The target is N-acetyltransferase domain-containing protein, and the binder is a minibinder of 65 residues.

Target sequence: MISYTIRQGRAGDAAALASVEAECFPAAEAATAEEIGERLSVYPTHFLLLYRDGKLAGFIDGMVTDEKDLRDEMYEKASLHNEKGAWQMIFGLNTIPPFRREGCAGRLIEAFKKQAKEEGRKGMVLTCKDRLVHYYARFGFENEGVSTSTHGHVVWYQMRLTF

Starting binder sequence: RRIYINFFPDAYADELFDFFVKEKGVSEEEVNAALRSKNFFELFEKWIEEGEEAAEEALKEILRR

Predicted starting complex, target first:
């Protein structure tokens, strides 16, 4: 019997989350413990960590803001976080390779939705590649078209879930 | 450079599984083995940058290893 538990992040989680990043991405692409630690120092309760049979399997994170649209600067400046904001942004959603295809991402998305709704947010915003639009639609996100985001020199679509 | 911020590996693993298993008829076991390893990143990169045919060729090579 597989057990899944989810908890909020803490300032001390930076190294563990950096390990998850390192399992998911090449070293040049993975977020560092320092980068993750900066976000955790500002919005730790907006990190949700998924444990599978007691092992850290993945996480979801993002800042809160009153801005309607997700902007690239938000990934880099944790200080843009506004705990009183209306919108929960989603920046990262990662599962380590051995636990892929077990619905971990869905568990994290649903938990983040529940938390954002309980906190009184208007909804949630993310950007994704066109191939994932229908995936996020299953969780209630609606496609708002091409984002102004240009990171990676690729086209991103902004999606919004409104409560 | 960091095209994989907001990459969401789980979501793409599910999409690649559906593509290879349901559309191309590759065995579930072989596809899952590739998706649950670091070979996933190579496969994903081909799929995103070069398209479905390149991803098929990349999977064939990965499975040969």
């Amino acid at each position: 019997m597989i057990s899944y538990t989810i908890r909020q992040g803490r300032a001390g989680d930076a190294a563990a989350l950096a390990s998850v990043e390192a399992e998911c991405f090449p070293a040049a692409e993975a977020a560092t413990a320092e980068e993750i630690g900066e976000r955790l120092s500002v919005y730790p309760t907006h990190f949700l960590l998924l444990y599978r049979d007691g092992k850290l399997a993945g996480f979801i994170d993002g800042m809160v803001t009153d801005e309607k649209d997700l902007r690239d600067e938000m990934y880099e400046k944790a200080s843009l976080h506004n705990e009183k904001g209306a919108w929960q942004m989603i920046f990262g959603l990662n599962t380590i390779p051995p636990f892929r295809r077990e619905g971990c991402a869905g568990r994290l998305i649903e938990a983040f939705k529940k938390q954002a709704k309980e906190e009184g947010r208007k909804g949630m915003v993310l950007t994704c590649k066109d191939r994932l639009v229908h995936y996020y639609a299953r969780f209630g996100f609606e496609n708002e078209g091409v984002s102004t985001s240009t990171h990676g020199h690729v086209v991103w679509y902004q999606m919004r879930l409104t409560f | 450079r960091r095209i994989y911020i907001n990459f969401f590996p789980d979501a793409y693993a599910d999409e690649l599984f559906d593509f290879f298993v349901k559309e191309k008829g590759v065995s579930e076991e072989e596809v899952n083995a590739a998706l649950r390893s670091k070979n996933f990143f190579e496969l994903f990169e081909k799929w995103i940058e070069e398209g479905e045919e390149a991803a098929e060729e990349a999977l064939k090579e990965i499975l040969r290893r």

Every structure and every change in binding described here was computed, not measured.

Trial 1 applies L35F + G51S to the starting design, which serves as the first template; the result is probably a worse binder, by prediction, and the template stays as it is. L35 lies on the binder's third helix, where its backbone hydrogen-bonds to target R100, while G51 sits in a loop with no steady contact to the target. With both mutations in place the model no longer settles on a dependable arrangement of the two proteins, so no new contacts can be read. The bulkier phenylalanine may crowd the helix where it meets the target, but the two mutations are not separated.

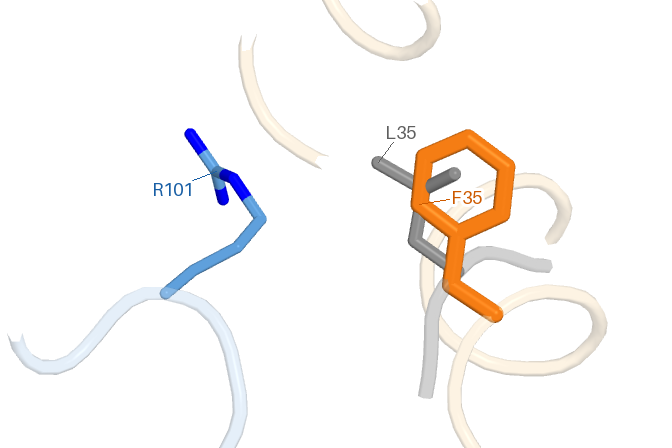
Close-up of L35F near target R101, with the old side chain in gray, the new one in orange and the target's residues in blue. These views use one predicted model apiece and draw its polar contacts as dashes; only those that persist from model to model count as bonds in the text.

Trial 2 makes F8Y + F17L. If this pair is engineered into the binder, the target is predicted to find it a looser partner, and the template is kept. In the template, binder F8 sits in a loop and packs against target G92, L93, L132 and Y136, while binder F17, on the second helix, packs on target R101. The modelled complex again loses a trustworthy pose. F8Y is a small change that adds one hydroxyl, whereas F17L removes an aromatic ring from beside a positively charged arginine, a pairing that is often favorable. That loss may matter, although the trial cannot assign the blame.

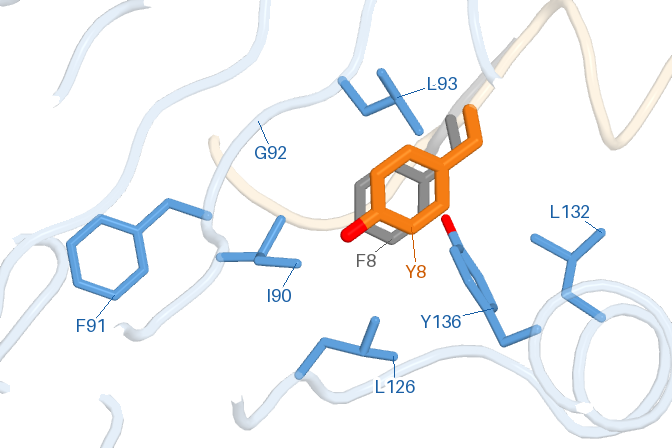
Close-up of F8Y among target residues I90, F91, G92, L93, L126, L132 and Y136.

Trial 3 joins A13K + I48L. In this variant, recognition of the target is predicted to be poorer than in the template, which therefore remains in use. Both template residues make only light contact: binder A13, on the second helix, grazes target R100 and R101, and binder I48, on the fourth helix, grazes target K129 and R131. No reliable placement of the variant emerges. The likelier difficulty is A13K, since it brings a positive charge towards two arginines, whereas I48L exchanges one nonpolar side chain for another of similar size. This remains an inference, because the mutations are tested only together.

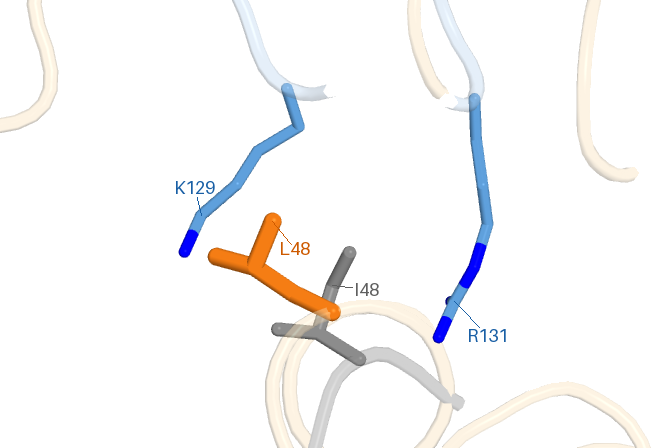
Close-up of I48L near target K129 and R131.

Trial 4 tests W47L alone, and it is probably a neutral change in predicted binding; the template is not replaced. W47 is on the binder's fourth helix and packs on target R131, and the leucine does the same. Elsewhere, binder R36 gains packing on target P97, and binder R2 loses its hydrogen bond to the backbone of target E29. A plausible reading is that a nonpolar side chain of either size can cover this part of R131 about equally well.

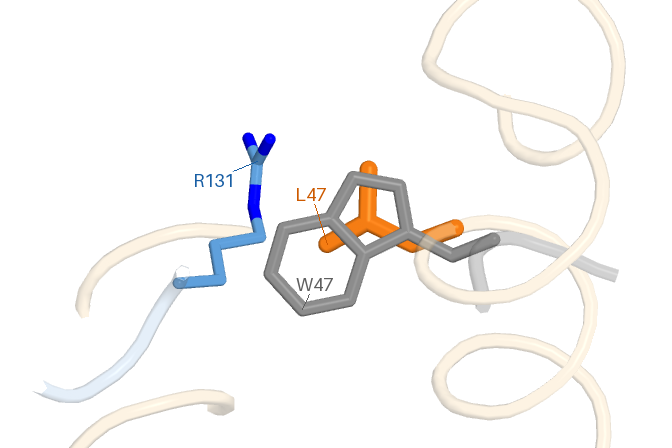
Close-up of W47L against target R131.

Trial 5 introduces R36K. With this mutation engineered in, the target is expected to find the binder an unchanged partner, and the template carries on as before. R36, on the third helix, hydrogen-bonds through its side chain to the backbone of target R100. The lysine only grazes target P97, P98, R100 and R101. The hydrogen bond from binder R2 to the backbone of target E29 also goes, while binder D10 gains one to the backbone of target R101. Lysine keeps the positive charge but not the hydrogen bond, and the new bond from D10 may offset part of the loss.

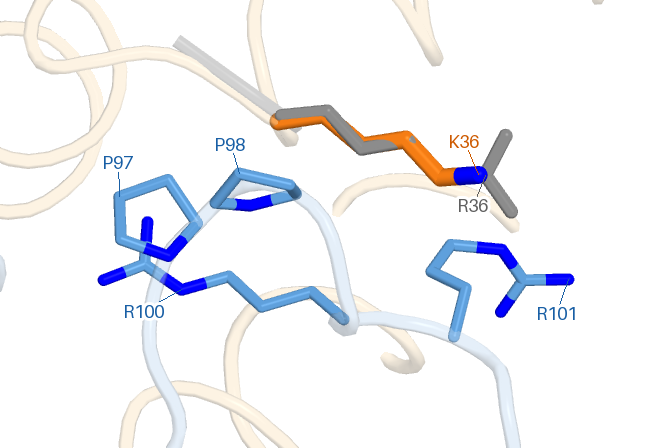
Close-up of R36K beside target P97, P98, R100 and R101.

In trial 6, the F40Q variant, recognition of the target is predicted to be about equal to that of the template, so the mutation is not adopted. F40, on the fourth helix, packs on target R100, while the glutamine makes only slight contact with target E23, P97 and R100. Around it, binder F41 gains packing on target C24 and F25 and binder I5 gains packing on target W156, but binder I3 no longer packs on target G152. The nonpolar contacts gained nearby may make up for the aromatic ring given up at position 40.

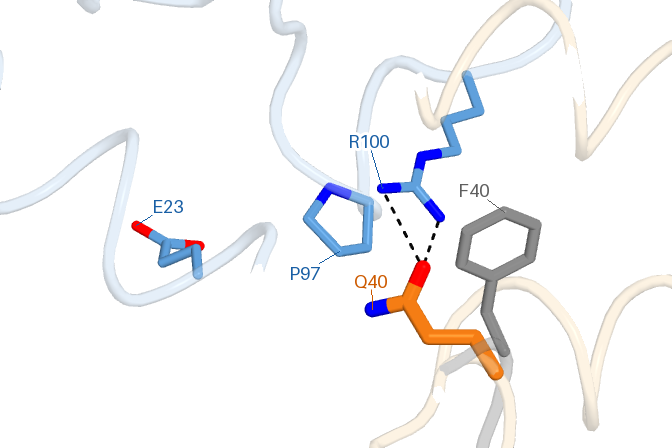
Close-up of F40Q near target E23, P97 and R100.

Trial 7 combines N6R + L35F, probably a worse binder according to the model, and the template is retained. N6, on the binder's first helix, hydrogen-bonds to target Y75 and T127; L35 contributes the backbone hydrogen bond to target R100 already described. The variant has no pose that can be relied on. Arginine is much larger than asparagine and adds a charge, so it may not fit where the smaller polar side chain does. L35F could equally be responsible, since it also featured in the losing pair of trial 1.

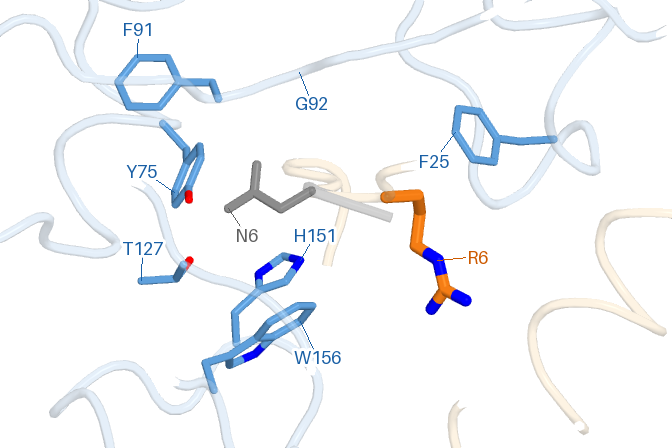
Close-up of N6R among target residues F25, Y75, F91, G92, T127, H151 and W156.

Trial 8 pairs Y4K + F17I. A binder engineered this way is predicted to be a looser partner for the target, and the template stands. Y4, on the first helix, packs on target F25 and E29, and F17 packs on target R101. The modelled interface does not hold together well enough to show what the new side chains do. F17I, like F17L, takes the aromatic ring away from R101, which may again be costly; the share due to Y4K cannot be told from this trial.

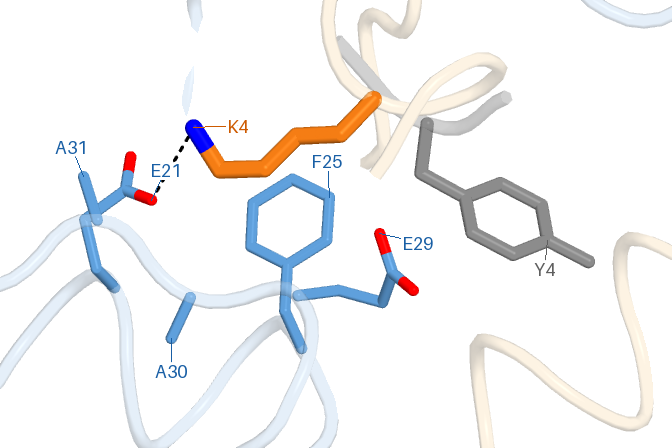
Close-up of Y4K near target E21, F25, E29, A30 and A31.

Trial 9 makes R1S + E15D, and recognition of the target is predicted to be about equal to that of the template, which is kept. Binder R1, in the loop at the start of the chain, only brushes target E29, and S1 has no steady contact. Binder E15, on the second helix, packs on and hydrogen-bonds to target H134, whereas the shorter D15 merely grazes target R131. Binder R36 gains packing on target P97 but comes close to the like charge of target R101, and binder R2 loses its hydrogen bond to the backbone of E29. The lost contacts at positions 1 and 15 may therefore contribute little to the predicted binding.

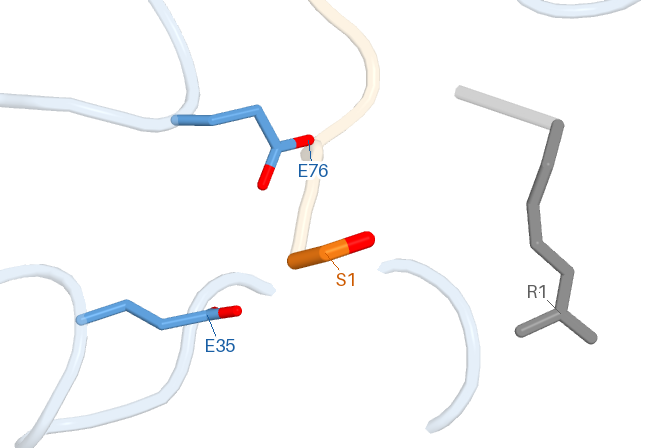
Close-up of R1S near target E35 and E76, with the old binder laid onto the new pose.

Trial 10 returns to position 4 with Y4E alone, probably a neutral change by prediction, and the template is unaltered. The tyrosine's packing on target F25 and E29 gives way to packing by the glutamate on target Y75 and H151. Binder F41 gains packing on F25, while binder R2 loses its hydrogen bond to the backbone of E29 and binder I3 its packing on G152. The exchange of one set of contacts for another may explain the balance, and it suggests that an aromatic ring is not essential at position 4.

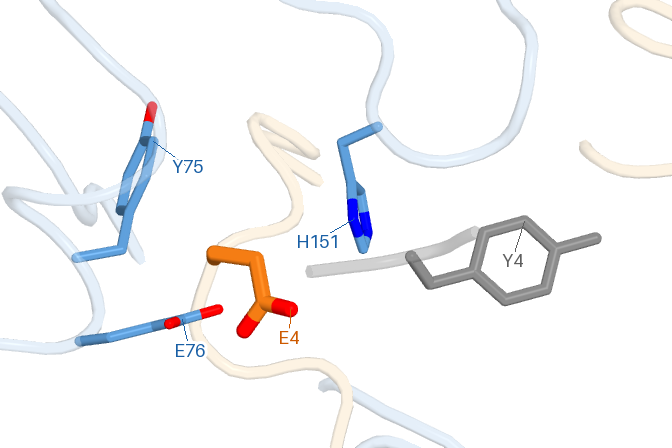
Close-up of Y4E near target Y75, E76 and H151, with the old binder laid onto the new pose.

Trial 11 brings together F8R + W47E. If the two are engineered into the binder, the target is predicted to find it a far tighter partner, and this variant becomes the template. R8 hydrogen-bonds through its side chain to the backbone of target I90, F91 and T127 and to target Y136, while still packing on L93 and L132. E47 forms a salt bridge with target R131, though it also lies close to the like charge of target D130. Binder D10 trades its hydrogen bond to T95 for one to the backbone of R101, and binder F40 no longer packs on R100. The long, charged arginine can satisfy polar groups that phenylalanine cannot, and the glutamate complements R131, but the pair does not show how the gain divides.

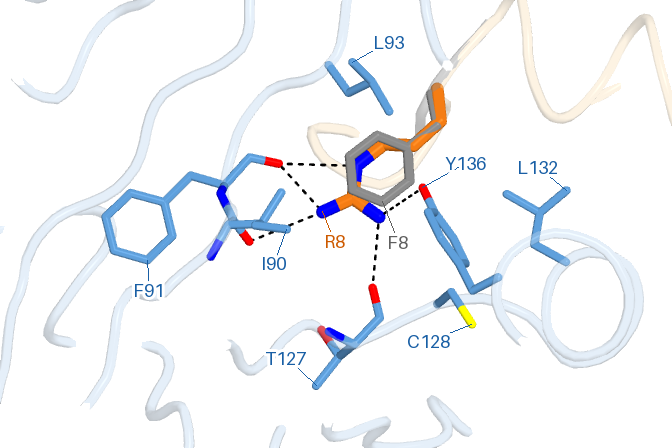
Close-up of F8R among target residues I90, F91, L93, T127, C128, L132 and Y136.

Trial 12 adds E15V + I48V to the new template. Recognition of the target is predicted to be improved over that template, and the double mutant replaces it. In this template E15 packs on target R131, L132, H134 and Y135, hydrogen-bonds to H134 and forms a salt bridge with R138. V15 keeps only the packing on R131 and Y135. V48 still packs on target K129 and V154 but no longer on W156. Binder D18 also loses a salt bridge with R138, while the backbone hydrogen bond from binder L35 to R100 appears. On balance more contacts go than come, so they do not explain the improvement, and neither valine can be credited alone.

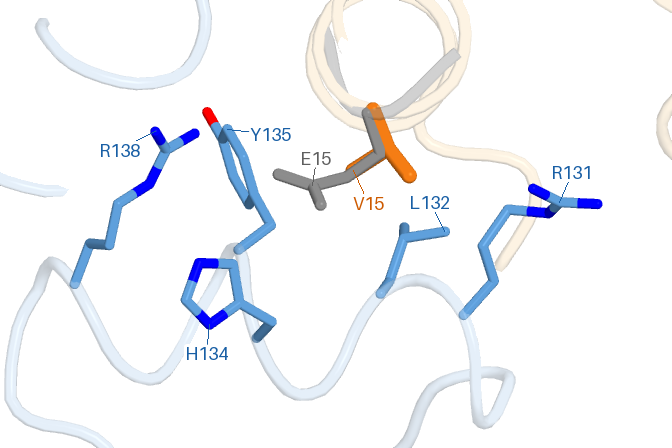
Close-up of E15V near target R131, L132, H134, Y135 and R138.

Trial 13 tests R8A, probably a worse binder than the template by prediction, and the mutation is dropped. R8 hydrogen-bonds to the backbone of target F91 and T127 and to Y136, and packs on L93 and L132; A8 retains only packing on L93. The approach of binder R2 to the like charge of target R39 also disappears, without rescuing the variant. Alanine is too short and nonpolar to replace the arginine's hydrogen bonds, which is the likely reason for the loss.

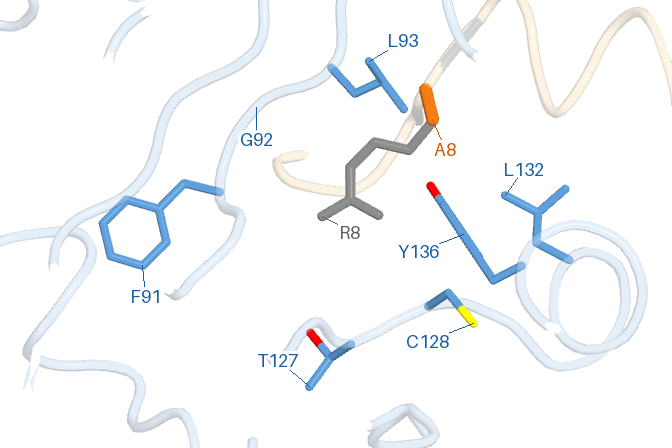
Close-up of R8A among target residues F91, G92, L93, T127, C128, L132 and Y136.

Trial 14 makes R2N. With this mutation the target is expected to find the binder a tighter partner, and the variant becomes the template. R2, in the binder's opening loop, forms a salt bridge with target E21, hydrogen-bonds to the backbone of E29 and packs on A31, but lies close to the like charge of R39. N2 instead hydrogen-bonds through its own backbone to target H151. Binder R1 gains a backbone hydrogen bond to E29, I3 packs on W156 and Y4 on F25, while N6 loses its hydrogen bond to the backbone of T127. Relief from the repulsion near R39 may contribute, although a favorable salt bridge is given up as well.

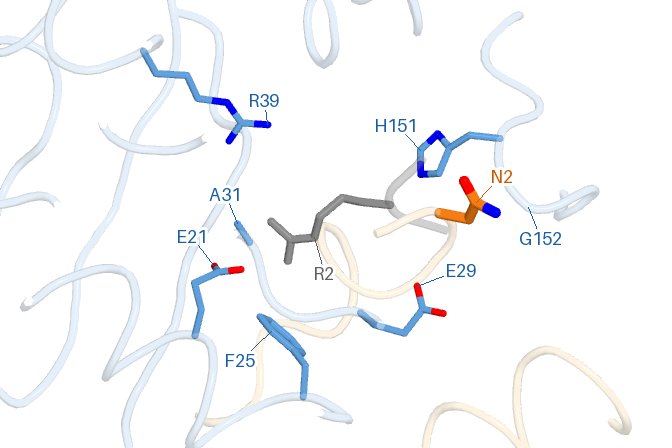
Close-up of R2N near target E21, F25, E29, A31, R39, H151 and G152.

Trial 15 combines I5A + E47D, and recognition of the target is predicted to be poorer than in the template, which is retained. I5, on the first helix, packs on target Y75 and F91; A5 reaches only Y75. D47 keeps both the packing and the salt bridge with R131 and is no longer close to D130. Binder N6 and R8 gain hydrogen bonds, but R8 loses packing on L132 and F44 loses packing on W156. The smaller nonpolar surface of alanine is a reasonable suspect, though E47D is not excluded.

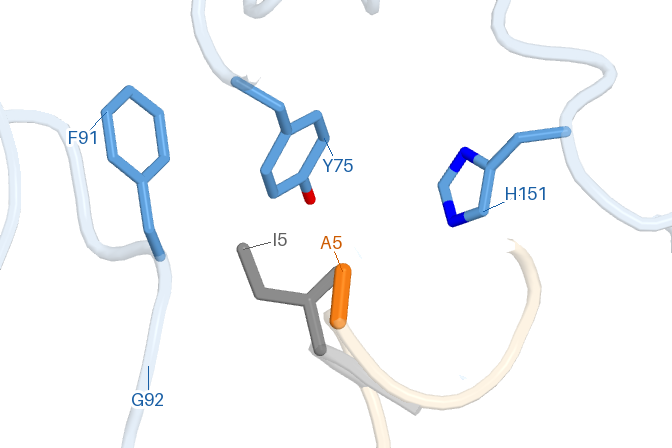
Close-up of I5A near target Y75, F91, G92 and H151.

Trial 16 examines F17M alone, probably a much worse binder by prediction, and the template is unchanged. Both F17 and M17 pack on target R101, so the listed contacts do not account for so large a drop. What methionine lacks is the aromatic ring, and its loss beside a positive charge is the most plausible reason.

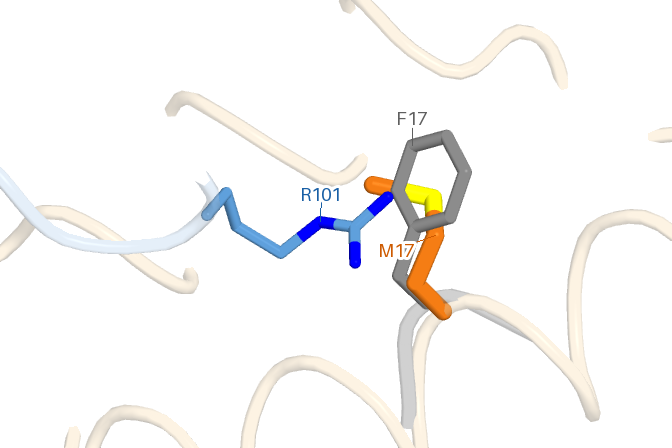
Close-up of F17M against target R101.

The best design overall is therefore the variant from trial 14, which carries R2N + F8R + E15V + W47E + I48V and is predicted to bind far better than the starting design.

Final binder sequence: RNIYINFRPDAYADVLFDFFVKEKGVSEEEVNAALRSKNFFELFEKEVEEGEEAAEEALKEILRR

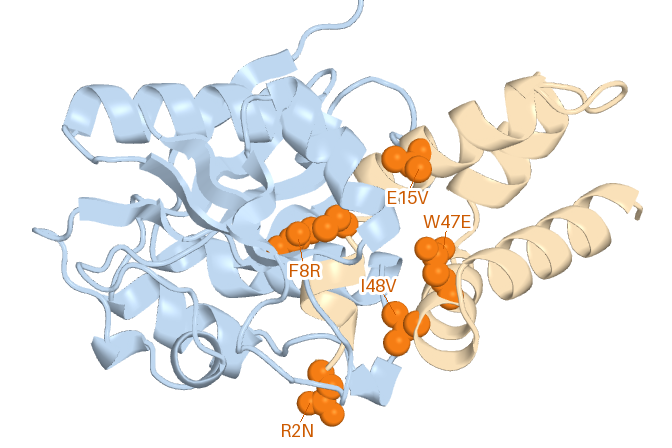
The whole final complex, with the target in pale blue, the binder in pale orange and the side chains that differ from the start as orange spheres.

Taken together, the predictions favor a binder that answers this target's arginines and exposed backbone with matched chemistry. Position 8 wants a long, positively charged side chain that hydrogen-bonds to the backbone of target F91 and T127 and to Y136; alanine there is predicted to be worse. Position 17 wants an aromatic ring against target R101: methionine alone is much worse, and leucine and isoleucine appear only in losing pairs. In the final model, binder D14 and E47 form salt bridges with target R101 and R131, and D10 hydrogen-bonds to the backbone of R101, C104 and A105. Of these three acids, only position 47 was varied: tryptophan and leucine are about equal there, and glutamate arrives with a large gain shared with F8R.

Position 5 probably benefits from a nonpolar side chain large enough to reach both Y75 and F91. Valine at positions 15 and 48 is favored as a pair, for reasons the contacts leave open, and asparagine is preferred to arginine at position 2. Positions 4, 36 and 40 tolerate at least one substitution each, so they offer some freedom. The predictions advise against removing the ring at position 17 or shortening the side chain at position 8. With less certainty, because the mutations came in pairs, they also caution against phenylalanine at position 35, arginine at position 6, and a new positive charge at position 13, close to target R100 and R101.